Designing a nanobody against Cofilin-1-like

A glutamate stands on a helix of Cofilin-1-like, from Eupercaria, close to two isoleucines, giving this site a charge beside an oily patch. The binder is a nanobody of 121 residues. Every structure and outcome here is computed, and none has been measured.

The target, possibly one domain of the protein: MTSGVKCTDQVKDICKEMRVVKSDADQQKRIRLVLFKIEDSCIDVSRCVCEEELVKDGKDGFSCFQEMMVEGECCYILYDCHFDTKECRNKEELVFLTWCSDGASIKNKMCYAASKDAIKKCVGSIKHNLEMTEKVDCVNRAMFAEKLGKGIISLEGVSC

The starting nanobody: EVQLVESGGGTVQPGGSLRLSCEVSGTGILILSMGWDRQAPGKQRELVATIYLDGRIEYADSVKGRFAISRDKDKNTVYLEMNNLKPEDTAVYYCDVRVYYFGPGETADSWGQGTQVTVSS

The predicted pose of the binder on its target:
């Protein structure tokens, strides 16, 4: 079922942008996380967090990702997740998360569930599509890494 | 490649009020934050107020309770309402925006030309 909610042009543009690795761009200015929210029948960009901001705040992509999952709220998150496996170092893969807190209103939960396909079309085909309702599902890096796949030995530079 | 159009400065007496505005335009951009810096003669530029994309607001301690920042998302315009103005608020006020550029795929800060605010008895 679709809700008729549409993505803004900015959502479309930022999803396209995050799928492309730009070797000539300043990596400190690179977007690592995007938070999307539904307002006025539109999915729109609510936050963008670049590498420089993470470093300045003493955070990494995972800790920032955890903070975006606010109790009582719903949102979508697109996360440029950096990790290592035993076979490959310095992997960068997009994770799309639908966050619908158990404490959010039923109307809000239904709206985000029904609108998910619209934003997934903007995100495109990616490996990691997750749904979460409680932060306990990703309380630590090891638990989150298991959701991404087998063989992950570090997440955001921290051993799992 | 963004354009910033500032307005609203002027001269007022202590205790007076002014409202600054800044309209931001450009193509292929996402405005991440909008705000105001100021620079008094002989002093370093200081942050006054910032409003972020998600609506969070930050103020410098020196203006809390007297200044209010707001924005109009449809017009990409940020406003600074300055009340109970003091001689210490005399400065050039610069519109300050942080923008993500979709072509290059990076962020950059842009400043306006500045508008003079003078508080004198």
């Amino acid at each position: 079922m679709t809700s008729g909610v549409k993505c803004t042009d900015q959502v479309k543009d930022i999803c396209k942008e995050m799928r492309v690795v730009k070797s000539d761009a300043d990596q400190q200015k690179r977007i690592r996380l995007v938070l999307f929210k539904i307002e006025d029948s539109c999915i729109d960009v609510s936050r963008c967090v670049c590498e420089e901001e993470l470093v300045k705040d003493g955070k990494d992509g995972f800790s920032c990702f955890q903070e975006m999952m606010v109790e009582g709220e719903c949102c979508y998150i697109l996360y440029d997740c950096h990790f290592d496996t035993k076979e490959c170092r310095n992997k960068e893969e997009l994770v799309f998360l639908t966050w619908c807190s158990d404490g959010a209103s039923i109307k809000n939960k239904m709206c985000y569930a029904a609108s998910k396909d619209a934003i997934k079309k903007c995100v495109g085909s990616i490996k990691h599509n997750l749904e979460m309702t409680e932060k306990v599902d990703c309380v630590n890096r090891a638990m989150f890494a298991e959701k991404l796949g087998k063989g992950i030995i570090s997440l955001e530079g921290v051993s799992c | 490649e963004v354009q910033l159009v500032e307005s609203g400065g002027g001269t007022v007496q202590p205790g007076g009020s002014l409202r600054l505005s800044c309209e931001v335009s450009g193509t292929g951009i996402l405005i991440l934050s909008m705000g105001w810096d100021r620079q008094a003669p002989g002093k370093q530029r200081e942050l006054v107020a910032t409003i972020y994309l998600d609506g969070r607001i930050e103020y410098a301690d020196s203006v809390k309770g007297r200044f209010a920042i707001s924005r109009d998302k449809d017009k990409n315009t940020v406003y600074l309402e300055m009340n109970n103005l003091k001689p210490e608020d005399t400065a050039v006020y610069y519109c300050d925006v942080r923008v993500y550029y979709f072509g290059p795929g990076e962020t950059a800060d842009s400043w306006g030309q500045g508008t003079q605010v003078t508080v004198s008895s």

Numbering runs sequentially along each chain and follows no antibody scheme. Substitutions are always in the binder, and each step is compared with the reference, the best design so far.

1. What happens with Arg56Glu and Tyr100Ala? Arg56, in CDR2, lies near the like charge of target Arg47, while Tyr100, in CDR3, hydrogen-bonds to target Glu17 and packs against it and Ile31. The pair comes out far behind in the prediction, with no reliable pose. Losing the ring and hydroxyl is a plausible cause, though the substitutions are not separated.

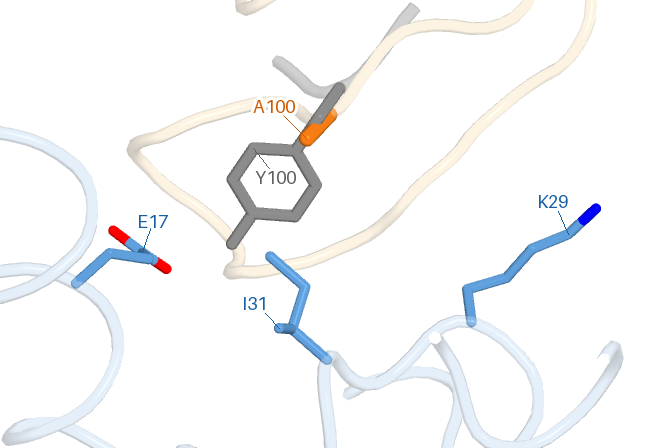
Tyr100Ala with target Glu17, Lys29 and Ile31, the old side chain in gray, the new in orange and target residues in blue. Only one of the repeated predictions is pictured each time, with dashes for its possible hydrogen bonds; a bond that most other predictions lack is treated as absent in the text.

2. How do Arg56Pro and Tyr100Ile fare, replacing the same neighbors of target Arg47 and Glu17? They come out far behind, again without a dependable pose. Isoleucine is hydrophobic but cannot supply tyrosine's hydrogen bond, and proline may also strain CDR2.

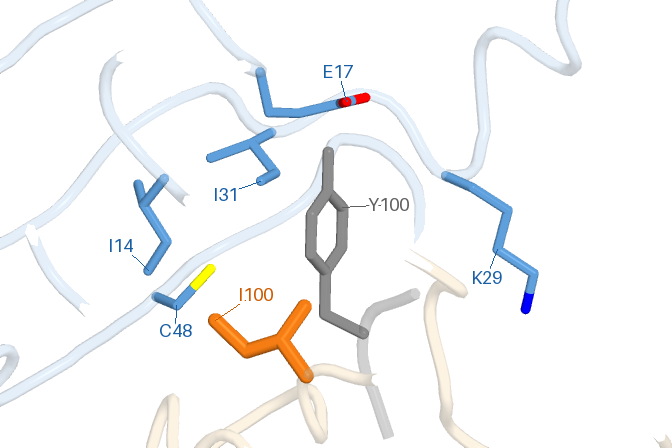
Tyr100Ile with target Ile14, Glu17, Lys29, Ile31 and Cys48.

3. What of Ile29Pro with Gly103Asp? Both old residues make backbone hydrogen bonds, Ile29 in CDR1 to target Gln10 and Gly103 in CDR3 to target Lys22. The prediction puts this variant behind. Pro29 keeps its bond, but Asp103 holds no lasting contact, and binder Leu30 leaves target Gln10 and Val45. Binder Arg98 gains a salt bridge to target Glu52, yet either substitution may have unsettled its loop.

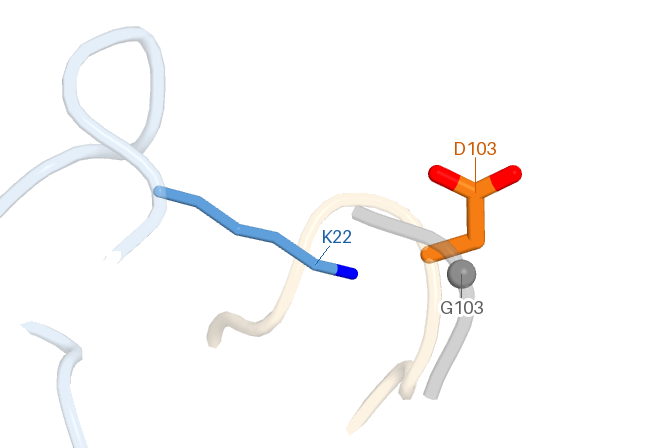
Gly103Asp with target Lys22.

4. What does Ile29Tyr do alone, at the residue whose backbone bonds to target Gln10? It comes out behind, and the pose becomes uncertain. A backbone bond needs no particular side chain, so the bulky ring may instead disturb the shape of CDR1.

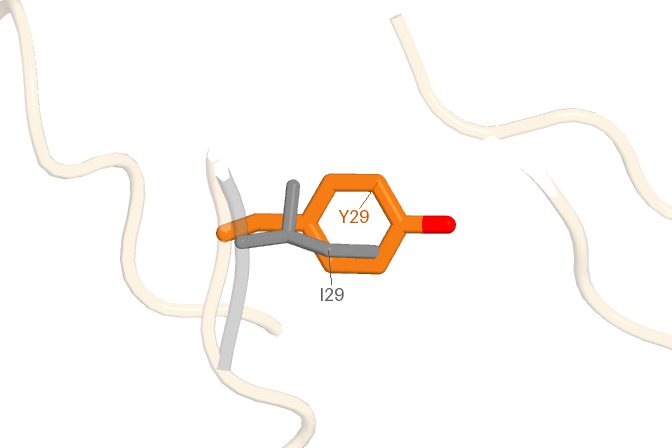
Ile29Tyr, with no target residue close enough to draw.

5. Does Gly28Lys matter, at a CDR1 position with no steady hold on the target? It comes out ahead in the prediction and becomes the reference. Lys28 makes no lasting contact either, but binder Tyr100 now packs on target Ile14, and binder Glu106 packs against target Asp26 and bonds to its backbone. The benefit seems indirect, perhaps through loop shape or charge.

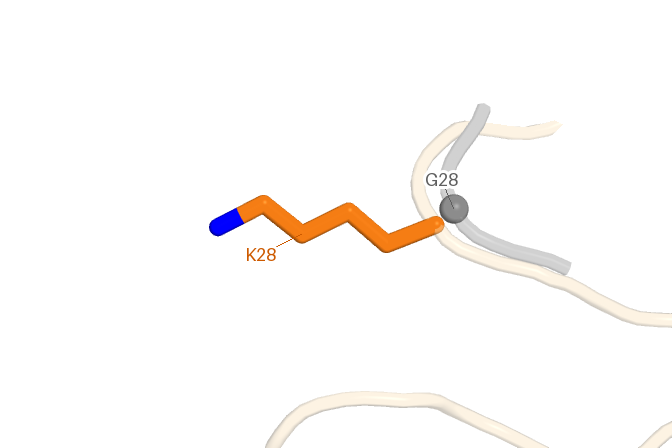
Gly28Lys, with no target residue in drawing range.

6. Where do Arg56Glu and Gly105Glu lead? Arg56 still sits near target Arg47, and Gly105 in CDR3 only grazes target Glu17, Lys22, Lys29 and Arg30. The result falls behind the reference. Glu56 finds no steady partner, while Glu105 packs on target Lys22 and Glu17, where like charges probably repel. Since Glu56 permits a pose here, suspicion for step 1 leans toward Ala100.

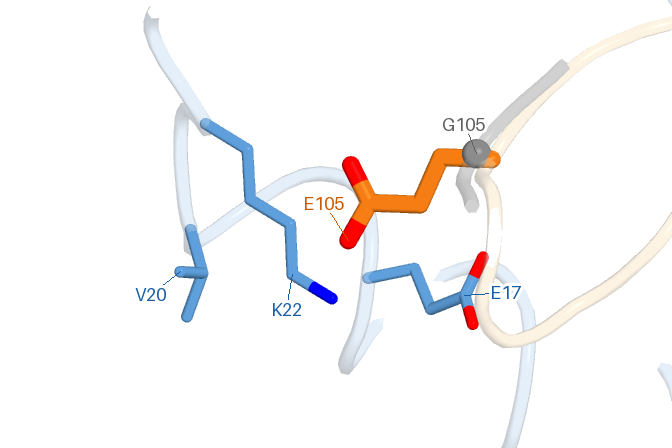
Gly105Glu with target Glu17, Val20 and Lys22.

7. How about Ile29Leu with Phe102Tyr? Ile29 now just brushes target Gln10, and Phe102 in CDR3 lies against the target helix at Asp13, Ile14 and Glu17. The prediction comes out about level, so the reference stays. Tyr102 keeps that packing, and both its side chain and the Leu29 backbone bond to Gln10. Lost packing on target Ser46 and Asp26 may offset these gains.

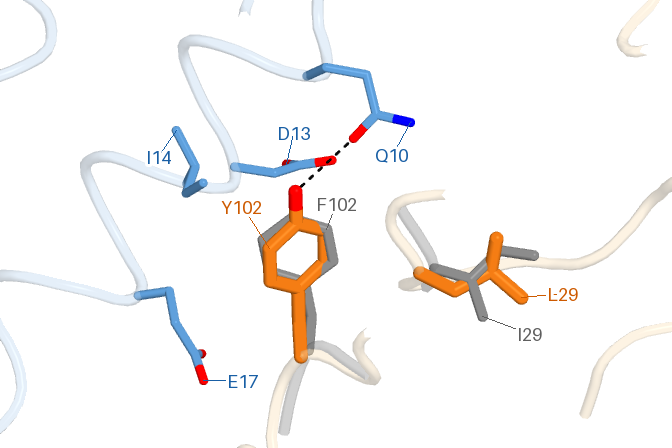
Phe102Tyr and Ile29Leu with target Gln10, Asp13, Ile14 and Glu17.

8. What follows from Arg56Thr and Pro104Leu? Arg56 is near target Arg47, and Pro104 in CDR3 skims target Lys22 and Ala25. This pair comes out ahead and is carried forward. Neither new side chain makes a firm contact, but binder Lys28 forms a salt bridge with target Asp13 and binder Leu53 packs on Arg47, while some other packing goes. Relief of repulsion or a freer CDR3 could contribute, although earlier pairs that removed Arg56 fell behind.

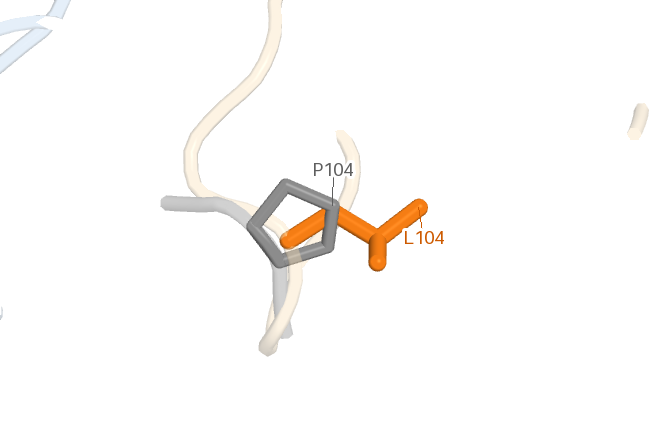
Pro104Leu, with no target residue near enough to show.

9. What do Thr56Ser and Glu106Leu bring, when neither old residue has a steady contact in this reference? They come out behind in the prediction. Ser56 stays unengaged, and Leu106 packs on target Lys29 as binder Thr107 lets go of it. One contact seems merely to replace another.

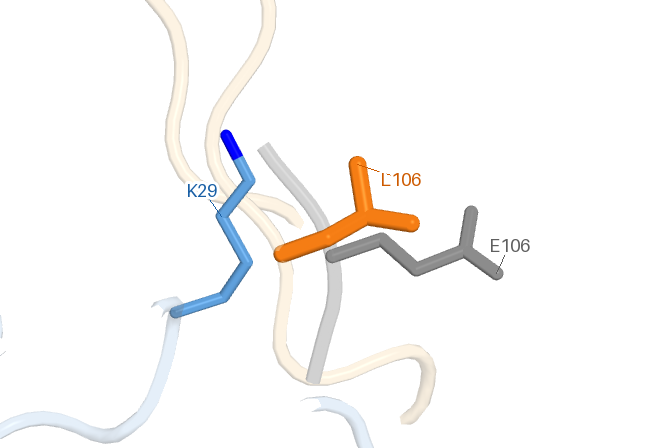
Glu106Leu with target Lys29.

10. And if Glu106Leu is paired with Met34Arg, in CDR1, again replacing residues without lasting contacts? The prediction places it behind. Arg34 finds no partner, Leu106 only grazes target Lys29, and binder Thr107 loses its packing there. A framework salt bridge from binder Lys73 to target Asp44 also goes. Position 34 usually faces a nanobody's core, where a charge would fit poorly.

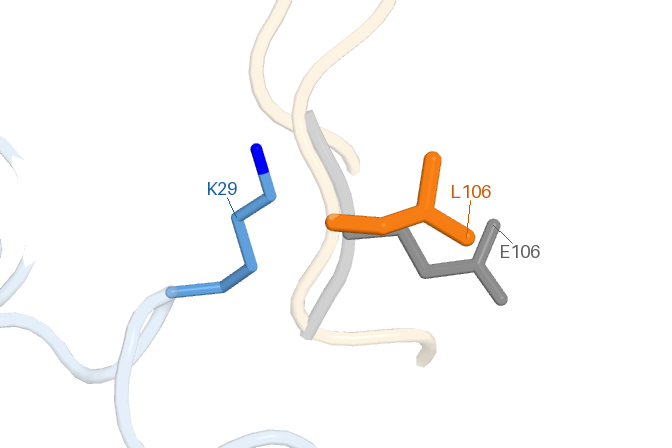
Glu106Leu beside target Lys29.

11. How does Glu106Leu do with Asp109His, another CDR3 position currently without a steady contact? This variant also comes out behind. Neither new residue engages the target, and binder Thr107 again leaves target Lys29, a loss with nothing to offset it.

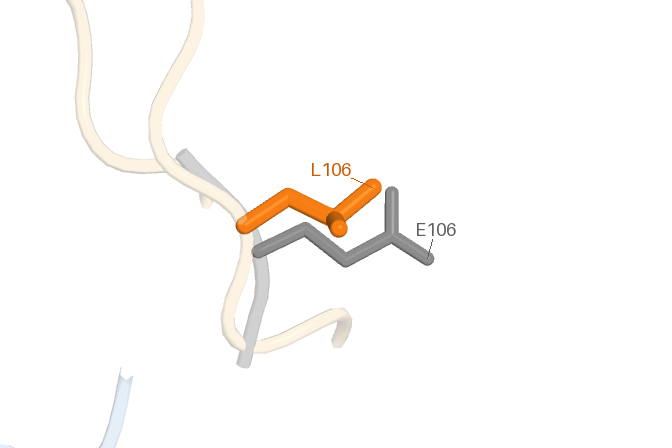
Glu106Leu, with no target residue close enough to draw.

12. What about Glu106Leu with Tyr101Leu? Glu106 is unengaged, and Tyr101 in CDR3 only brushes target Glu17. The combination comes out ahead in the prediction and is the new reference. Leu101 remains peripheral, but Leu106 packs on target Ala25, Lys29 and Arg30, whose carbon-rich portions can suit a leucine. Binder Arg98 bridges to target Glu53 and binder Tyr100 regains target Ile14, though CDR1 sheds some contacts. The smaller residue at 101 may let the loop settle, but it is never tried alone.

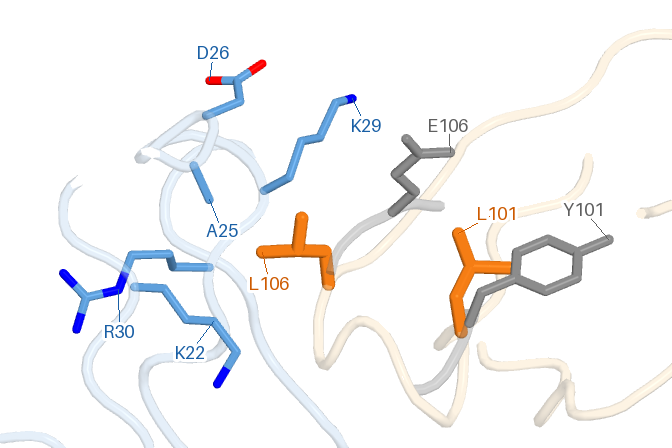
Glu106Leu and Tyr101Leu with target Lys22, Ala25, Asp26, Lys29 and Arg30.

13. What comes of Leu30Asn and Gly105Glu? Leu30 in CDR1 rests on target Val45, and Gly105 lightly meets target Glu17, Lys22 and Ile31. The variant lands far behind, with no trustworthy pose. Asparagine is a poor match for valine's oily surface, and Glu105 may again put an acid near Glu17; either could be responsible.

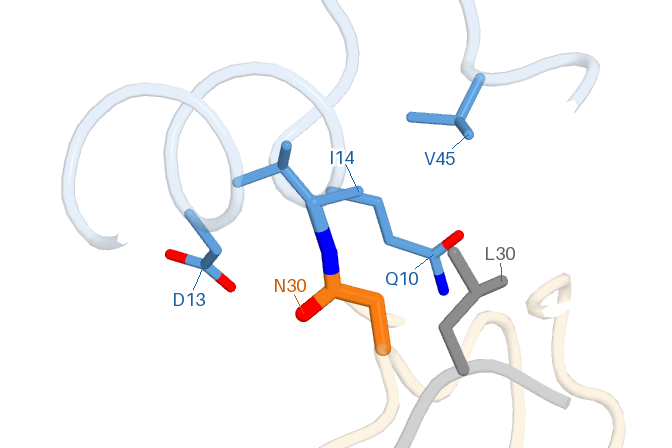
Leu30Asn with target Gln10, Asp13, Ile14 and Val45.

14. How do Tyr100Lys and Gly103Arg compare? Tyr100 packs on target Ile14 and Ile31 and bonds to target Glu17, as the Gly103 backbone now does too. They come out far behind, and no pose is convincing. Positive charges might attract Glu17, but this spot probably needs a ring against the isoleucines and a compact turn.

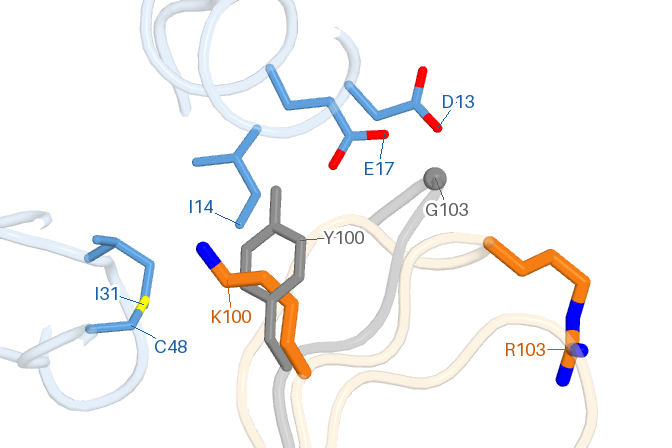
Tyr100Lys and Gly103Arg, laid onto the earlier design's pose, with target Asp13, Ile14, Glu17, Ile31 and Cys48.

15. What is the effect of Thr56Trp with Phe102Thr? Thr56 grazes target Arg47, while Phe102 covers target Gln10, Asp13 and Ile14. In the prediction, the pair comes out behind. Trp56 engages no more than threonine did, and Thr102 retains only Asp13, suggesting that it is too small to cover the helix.

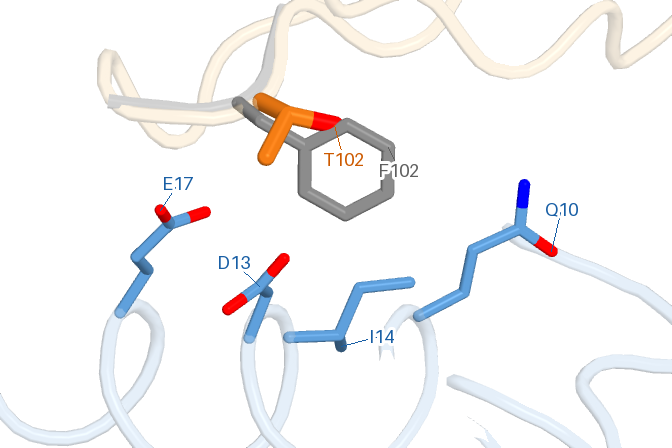
Phe102Thr with target Gln10, Asp13, Ile14 and Glu17.

16. What does Asp109Tyr do alone? Asp109 now forms a salt bridge with target Lys29, while lying near the like charge of target Glu52. The substitution comes out far behind. Tyr109 has no steady contact, and binder Tyr100 slips off target Ile14, although CDR1 gains contacts. The lost salt bridge probably helped hold CDR3 in place.

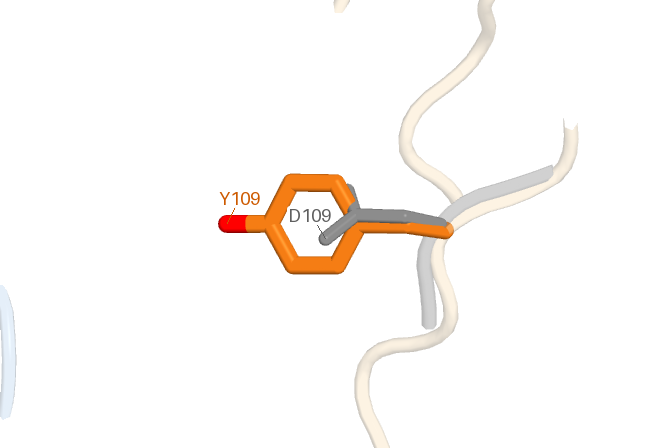
Asp109Tyr, with the old binder laid onto the new pose and no target residue close enough to draw.

The best design is that of step 12, carrying Gly28Lys, Arg56Thr, Tyr101Leu, Pro104Leu and Glu106Leu. It comes out far ahead of the start in the prediction, with a confidently modelled interface.

Its sequence: EVQLVESGGGTVQPGGSLRLSCEVSGTKILILSMGWDRQAPGKQRELVATIYLDGTIEYADSVKGRFAISRDKDKNTVYLEMNNLKPEDTAVYYCDVRVYLFGLGLTADSWGQGTQVTVSS

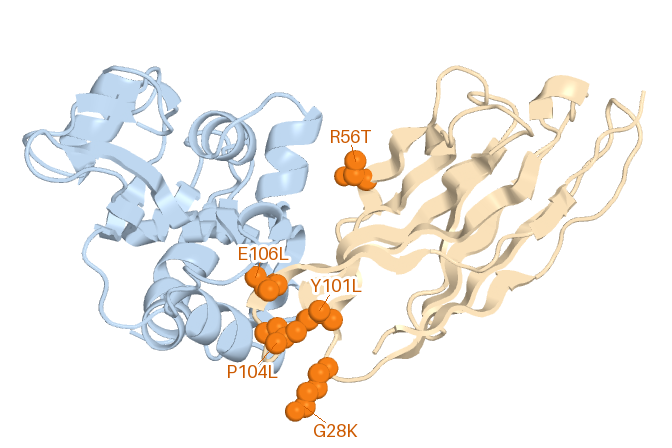
The whole final complex, target pale blue and binder pale orange, with side chains that differ from the start as orange spheres.

The predictions favor a CDR3 with tyrosine at 100, bonding to target Glu17 and covering Ile14 and Ile31, and an aromatic ring at 102 along the same helix. Around target Lys29 they favor aspartate at 109, the backbone bonds of binder Thr107, and leucine at 106 when accompanied by leucine at 101. Binder Arg98 pairs with target Glu52 and Glu53.

On the target's strands, binder Leu30, Leu32 and Leu53 supply hydrophobic packing at Val45, Ser46 and Cys48, while binder Asp54 bonds to the Ser46 backbone and bridges to Arg47. Lysine at 28 is favored, as is threonine at 56 together with leucine at 104.

The predictions disfavor tyrosine at 29 or 109. With less certainty, since these came in pairs, they also disfavor losing the rings at 100 or 102, replacing the glycines at 103 or 105 with charged residues, a polar residue at 30, and arginine at 34.